Nanobody design against a Cadophora stress-response A/B barrel protein

The target is a stress-response A/B barrel domain-containing protein from the fungus Cadophora, possibly a single domain of it. The site is largely helical, bordered by strand residues and a loop.

Target sequence: MGGIIRVIMCKIPSEKGQQEFIELYRTMGATAVKDKKPYIVSLTIGVIYPDERSKGFNVVGKTEFKDLDDMKYYEIECEAHQKMKVRAHEIGIEDYILAYYEPAVEVTH

Starting nanobody: QVQLVESGGGLVQAEGSLRLSCLVSGDIFSVAILGWYRQAPGKQREFVARIFSGGSTYYADSVRGRFTISKDNSKKTLYLQMGSLQPEDTAVYYCRLDDWVSYWGQGTQVTVSS

A model of the two together, with the target as the first chain:
């Protein structure tokens, strides 16, 4: 039984806004807890390389959870995530795409 | 598309009560941060109350103890119960939904007569 991957892609026009959003993820990743213990399996965030096919989306975050219950806790209950959402209103996010899934294939080398 | 429709505004006497509702279309209601703001004529829009997805609430000092924010996820409806209303509470009240992007309703007028 695999974990859950969650991806958010954002359209953030200003480079300052992009860097501020990345710092919000850094703070959230350092402070997110469930029952006073870290529960996020892994987290990455970065600026998307310029490419016309990205359709103006320029920041992508990826978060991994043990299971769907932890992902739902992240969305609804996690104070660190909610604090990030409150601060994100000042970033100037124009649009986002959000997906979460259980990996059907996973290959490592 | 996410759309927000406020209702329940009207004219009420001082010390009276009123309940505002905001019906939200869209599946993000239960995960979003929801809130009420108000704008009196000639003034900037100001924060009134907020409810986080997990249910915790925050209030502006001017309404604490008099107003109660709540929600019903199954009906996708946000509420504001307003009690002990005073003329200075007169404003257009807006609901707001936040999930990385902010969505606003068109507003509902509340008028408190002295």
């Amino acid at each position: 039984m695999g974990g859950i991957i969650r991806v958010i892609m954002c359209k953030i026009p200003s480079e300052k806004g992009q860097q501020e959003f990345i710092e919000l993820y850094r703070t959230m990743g350092a402070t997110a807890v469930k029952d006073k213990k870290p529960y996020i399996v892994s987290l990455t965030i970065g600026v998307i390389y310029p490419d016309e096919r990205s359709k103006g989306f320029n920041v992508v975050g990826k978060t991994e959870f043990k299971d769907l219950d932890d992902m739902k806790y992240y969305e609804i209950e996690c104070e660190a995530h909610q604090k990030m959402k409150v601060r994100a209103h000042e970033i100037g996010i124009e649009d986002y795409i959000l997906a979460y899934y259980e990996p059907a294939v996973e290959v490592t080398h | 598309q996410v759309q927000l429709v406020e209702s329940g505004g009207g004219l009420v006497q001082a010390e009276g009560s009123l309940r505002l509702s905001c019906l939200v279309s869209g599946d993000i209601f239960s995960v979003a941060i929801l809130g009420w703001y108000r704008q009196a004529p000639g003034k900037q829009r100001e924060f009134v109350a907020r409810i986080f997805s997990g249910g915790s609430t925050y209030y502006a000092d001017s309404v604490r103890g008099r107003f109660t924010i709540s929600k019903d996820n199954s009906k996708k409806t946000l509420y504001l119960q307003m009690g002990s209303l005073q003329p200075e509470d007169t404003a257009v009240y807006y609901c707001r939904l936040d999930d990385w992007v902010s969505y606003w309703g068109q507003g509902t007028q509340v008028t408190v007569s002295s």

Numbering is sequential along each chain rather than by an antibody scheme, and every change is to the nanobody. All structures and binding effects here are computed, not measured.

The starting design, our first lead, sets CDR1 and CDR2 against the target's helical stretch from Glu75 to Val86, while CDR3 reaches across to target Ile93 and Tyr96.

1. Val31Ser and Gly54Asp. Val31 rests against target Glu75 and bonds through its backbone to target Lys85, while Gly54 makes a backbone hydrogen bond with target Ile76. The prediction is a large loss, with no reliable placement on the target. Lost nonpolar contact or an added acid near target glutamates could each be responsible.

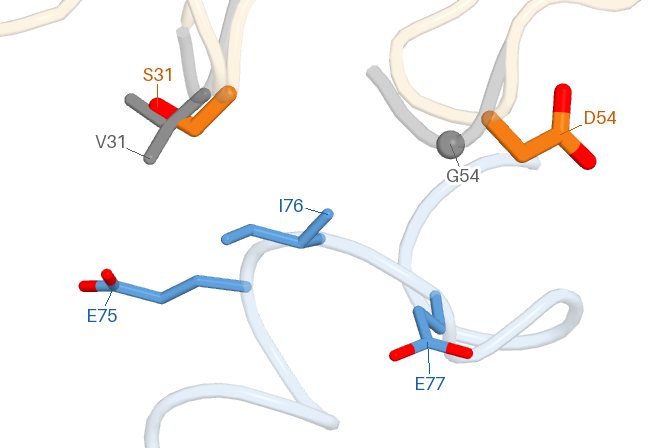
Val31Ser and Gly54Asp near target Glu75, Ile76 and Glu77, with old side chains gray, new ones orange and target residues blue. Dashes in these pictures mark polar contacts in a single prediction; the description keeps to bonds found in a majority of the models.

2. Phe52Leu and Asp98Pro. Phe52 lies against target Gln82 and Val86, and Asp98 grazes target His89. These changes are predicted to hurt binding badly, leaving the complex uncertain. Leucine offers less surface and proline constrains CDR3, but their effects cannot be separated.

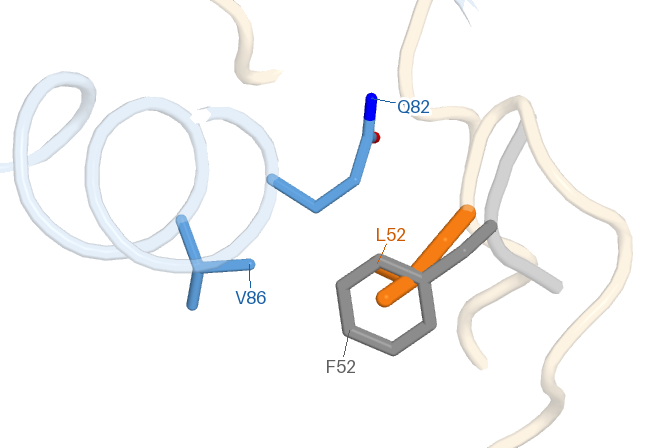
Phe52Leu beside target Gln82 and Val86.

3. Phe52Trp enlarges the ring that meets target Gln82 and Val86. Against the current lead, the computed outcome is negative. Tryptophan keeps both contacts, but nanobody Asp99 loses its backbone hydrogen bond to target Tyr96, perhaps because the larger ring shifts how the nanobody sits.

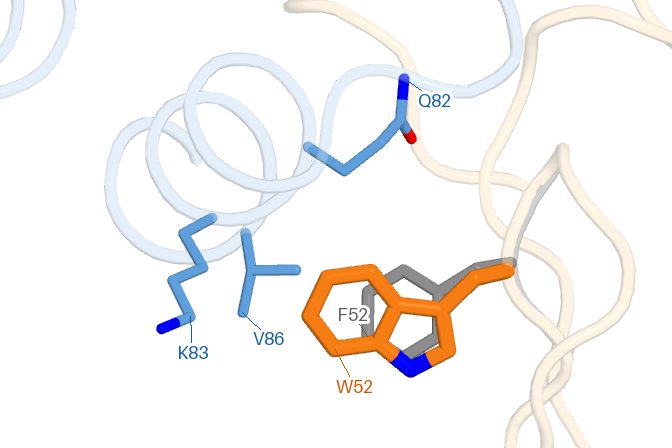
Phe52Trp with target Gln82, Lys83 and Val86.

4. Trp100Phe and Val101Pro. Trp100 nestles among target Ile8, Phe21, His81, Met84, Lys85, Ala88, Ile93 and Tyr96, and Val101 touches the last two. The variant is expected to bind far less tightly, and no dependable pose emerges. A smaller ring may underfill the pocket, or proline may distort the loop.

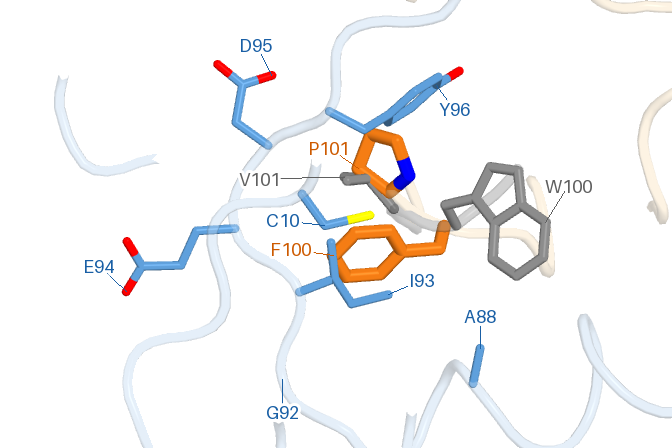
Trp100Phe and Val101Pro laid onto the earlier pose, near target Ala88, Ile93 and Tyr96.

5. Asp99Phe. Asp99 forms a salt bridge with target Lys85 and hydrogen bonds to target Tyr96 through both backbone and side chain. The computed consequence is a large loss, with no convincing complex. Phenylalanine can replace neither the charge nor the side-chain hydrogen bond, which probably explains it.

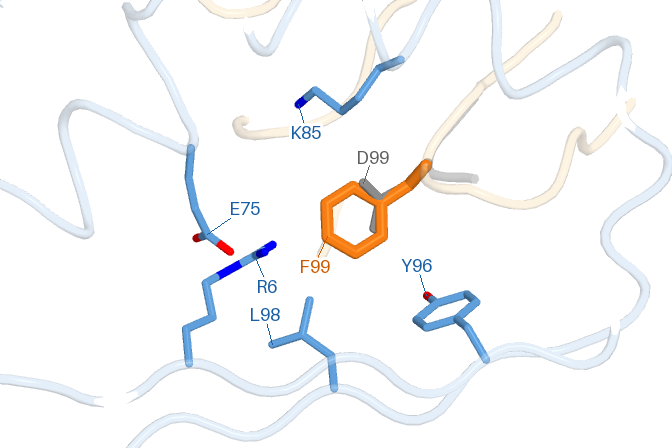
Asp99Phe among target Glu75, Lys85 and Tyr96.

6. Val31Asn and Asp99Leu. Val31 contacts target Glu75 and Lys85, and Asp99 pairs with target Lys85 and Tyr96. The changes severely hurt predicted binding, and the pose is unresolved. Given design 5, losing the carboxylate may be enough, so we learn little about asparagine.

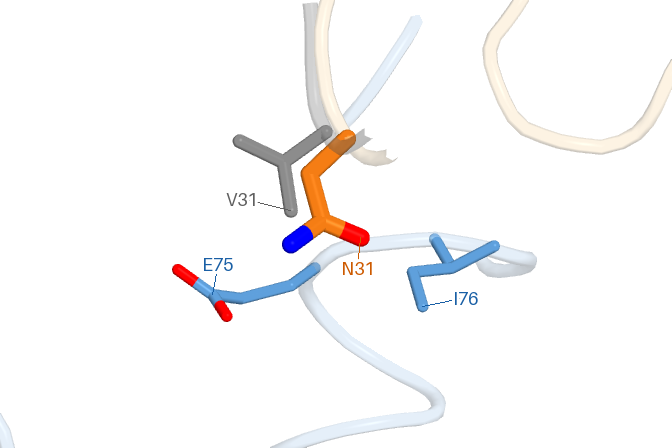
Val31Asn laid onto the earlier pose, beside target Glu75 and Ile76.

7. Val31Ile and Ile33Val. Val31 sits against target Glu75, and Ile33 against target Lys85 and Val86. The computed outcome is about flat, and the current lead stays. Ile31 preserves valine's contacts, while Val33 trades target Lys85 for Gln82. Nanobody Ser53 gains a backbone bond to target Gln82, but nanobody Asp99 nears the like charge of target Glu75, so these effects may cancel.

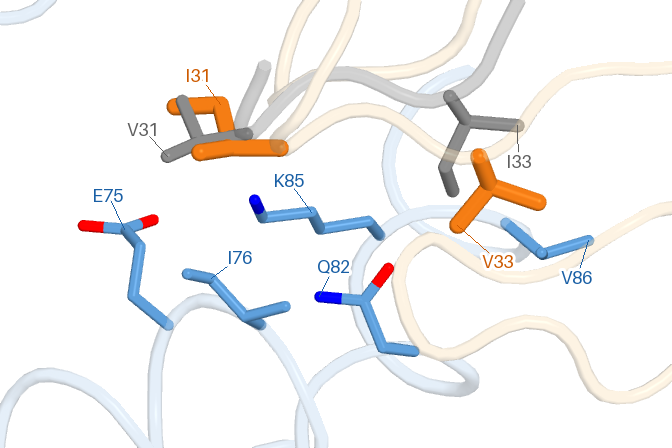
Val31Ile and Ile33Val with target Glu75, Gln82, Lys85 and Val86.

8. Val101Tyr replaces the small side chain touching target Ile93 and Tyr96. The variant is modelled to bind much less tightly, with no trustworthy placement. The likely problem is too much bulk beside the pocket holding nanobody Trp100.

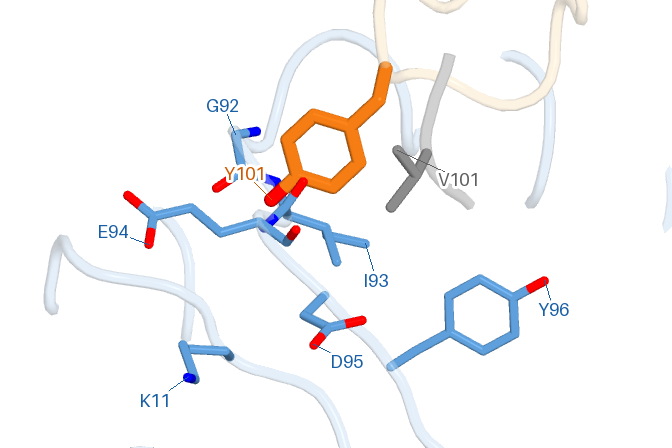
Val101Tyr laid onto the earlier pose, near target Ile93, Glu94, Asp95 and Tyr96.

9. Arg96Gly and Asp98Ser. Both original residues only brush target His89. The prediction is a large loss, without a settled pose. Such light contacts do not explain it, though glycine at the base of CDR3 might loosen the loop.

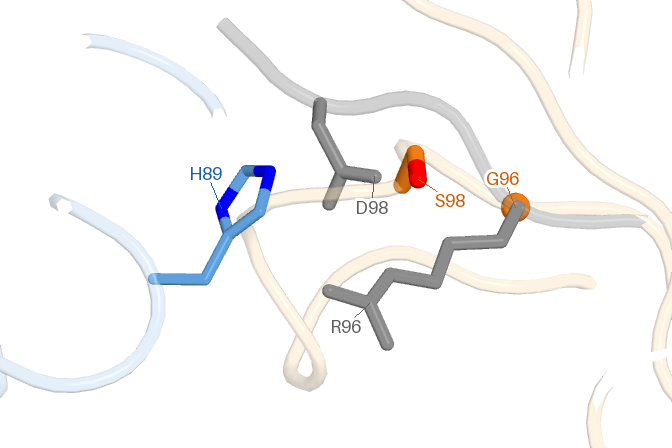
Arg96Gly and Asp98Ser laid onto the earlier pose, with target His89.

10. Ser53Ile and Gly54Tyr. Ser53 touches target Ile76 and hydrogen bonds to its backbone and to target Gln82, while Gly54 also bonds to that Ile76. The changes are predicted to hurt binding greatly, and no reliable complex forms. Losing the serine hydroxyl is a plausible cause, as is crowding by two large side chains.

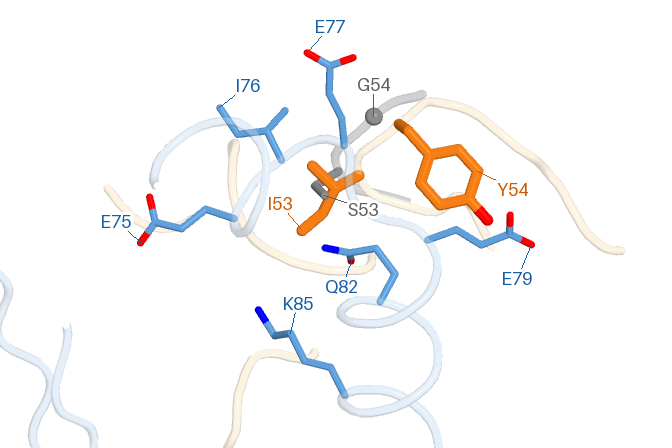
Ser53Ile and Gly54Tyr near target Ile76, Glu77 and Gln82.

11. Val31Arg puts a positive charge in place of the valine lying against target Glu75. The computed outcome is negative relative to the current lead. The backbone bond to target Lys85 survives, but the Glu75 contact goes and no salt bridge appears. This spot seems to prefer compact nonpolar contact to an opposite charge.

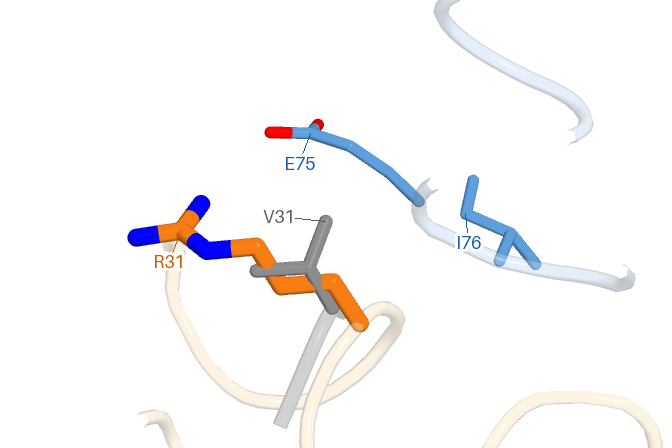
Val31Arg beside target Glu75 and Ile76.

12. Gly54Met and Asp98Tyr. Gly54 bonds to the backbone of target Ile76, and Asp98 skims target His89. The variant is predicted to bind more tightly and becomes the current lead, carrying both changes forward. Met54 gives up the backbone bond but lies against target Gln82. Tyr98 leans on target Lys85 and His89 and hydrogen bonds to their backbones, a natural role for a ring tipped with a hydroxyl. Either change may supply the gain.

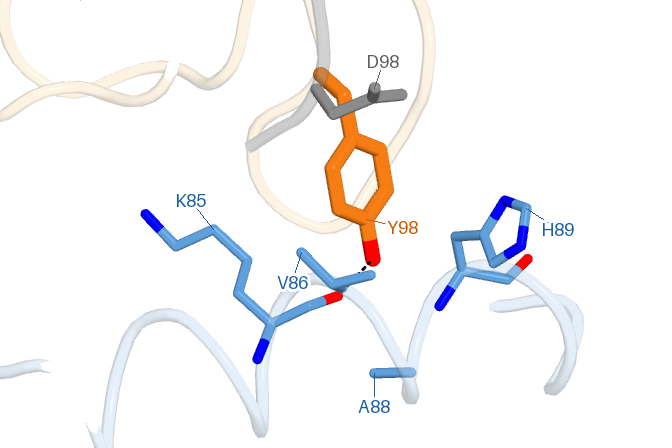
Asp98Tyr with target Lys85, Val86, Ala88 and His89.

13. Val31Thr and Trp100Gln. Val31 meets target Glu75, and Trp100 fills the pocket that includes target Ile8, Phe21 and Tyr96. The computed consequence is a large loss, with the pose left uncertain. Polar glutamine in a mostly hydrophobic pocket is the likelier cause, although threonine may contribute.

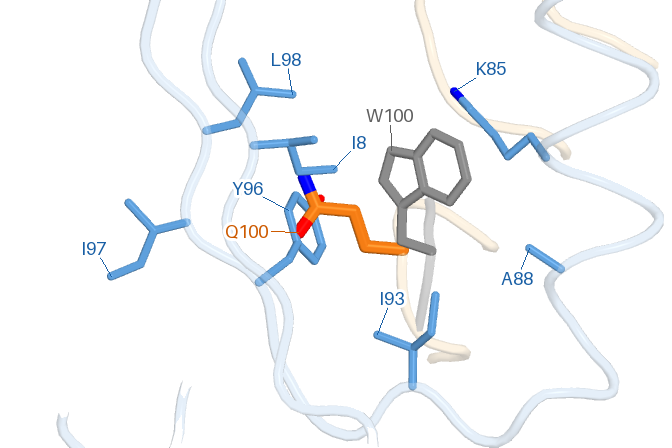
Trp100Gln laid onto the earlier pose, among target Ile8, Ala88, Ile93 and Tyr96.

14. Trp100Gln and Val101Met. Trp100 occupies that same pocket, with Val101 alongside on target Ile93 and Tyr96. The changes sharply hurt predicted binding, and no credible placement is found. Every variant lacking the tryptophan has fared this way, suggesting its broad ring matters, though each carries a second change.

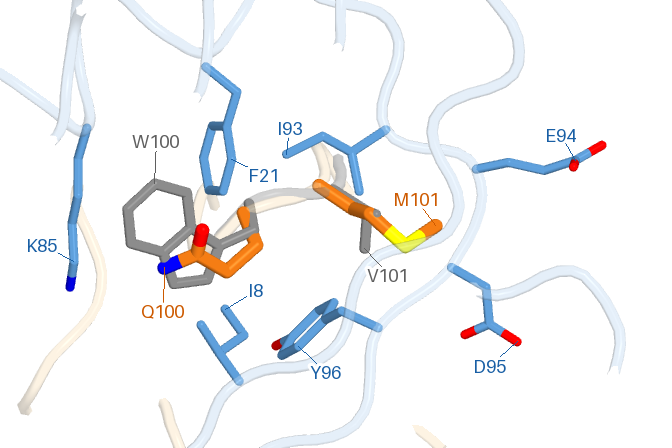
Trp100Gln and Val101Met near target Ile8, Phe21, Ile93 and Tyr96.

15. Ser30Tyr changes a CDR1 residue with no consistent target contact. The computed outcome is positive, and this becomes the current lead, adding Tyr30 to Met54 and Tyr98. The tyrosine only grazes target Ile76, too little to explain the gain.

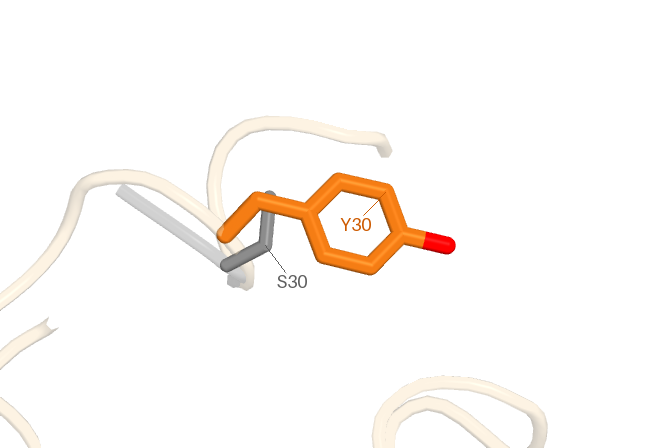
Ser30Tyr, with no target residue close enough to be drawn.

16. Tyr98Asp and Val101Met. Tyr98 engages target Lys85 and His89, and Val101 touches target Ile93 and Tyr96. The variant is expected to bind far less tightly. Asp98 retains only contact with target His89, while Met101 extends to target Glu94 and Asp95, and nanobody Ile33 picks up target Val86. Elsewhere, nanobody Arg96 loses a hydrogen bond to target His89, Asp99 its backbone bond to target Tyr96, and Trp100 its contact with target Ile93. CDR3 appears to be seated less well, through either change or both.

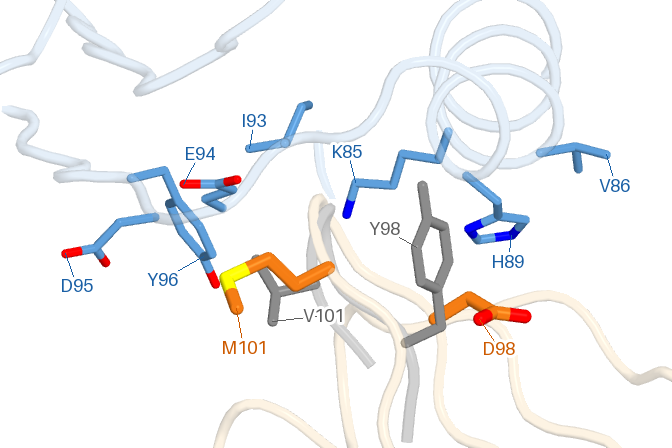
Tyr98Asp and Val101Met with target Lys85, His89, Ile93 and Tyr96.

17. Ile33Leu and Ser102Gly. Ile33 now rests on target Lys85, and Ser102 lightly touches target His89. The prediction is a large loss. Leu33 moves to target Val86, and Gly102 makes no lasting contact. Nanobody Ser53 and Met54 both let go of target Gln82, and Tyr98 loses its bond to the target Lys85 backbone. Altered branching at 33 or a looser CDR3 could be disturbing the fit along the helix.

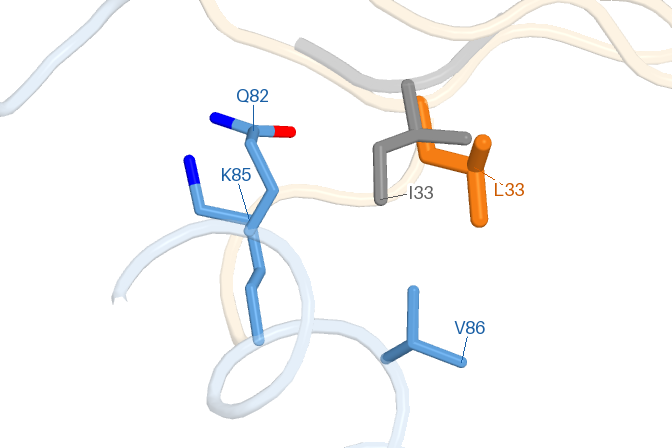
Ile33Leu near target Gln82, Lys85 and Val86.

The best overall is design 15, carrying Ser30Tyr, Gly54Met and Asp98Tyr. It is predicted to bind far better than the starting nanobody, with a confidently modelled interface.

Final nanobody: QVQLVESGGGLVQAEGSLRLSCLVSGDIFYVAILGWYRQAPGKQREFVARIFSMGSTYYADSVRGRFTISKDNSKKTLYLQMGSLQPEDTAVYYCRLYDWVSYWGQGTQVTVSS

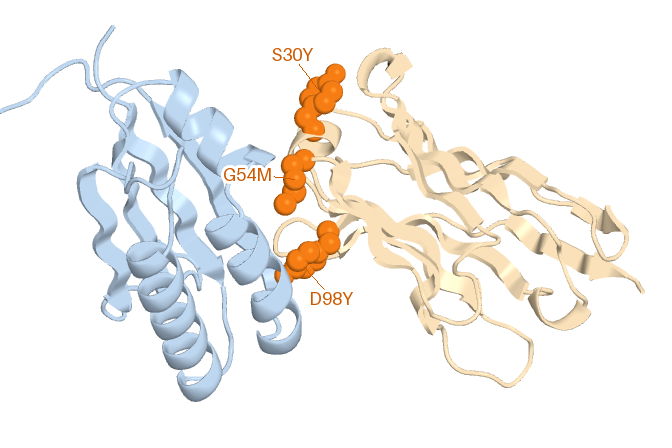
The final complex, with the target pale blue, the nanobody pale orange and side chains that differ from the start as orange spheres.

For this target, the predictions favor a CDR3 with tryptophan at 100 in the hydrophobic pocket, aspartate at 99 pairing with target Lys85 and Tyr96, and compact valine at 101. Tyrosine at 98 and arginine at 96 complete the hold around target His89. Along the helix, they favor branched nonpolar residues at 31 and 33, phenylalanine at 52 and a hydrogen-bonding serine at 53. Methionine at 54 is supported only together with Tyr98, whereas tyrosine at 30 helps by itself, for unclear reasons.

The clearest things to avoid, each tested alone, are phenylalanine at 99, tyrosine at 101, tryptophan at 52 and arginine at 31. Replacing Trp100 or introducing proline or glycine into CDR3 is also disfavored, though that evidence comes only from paired changes.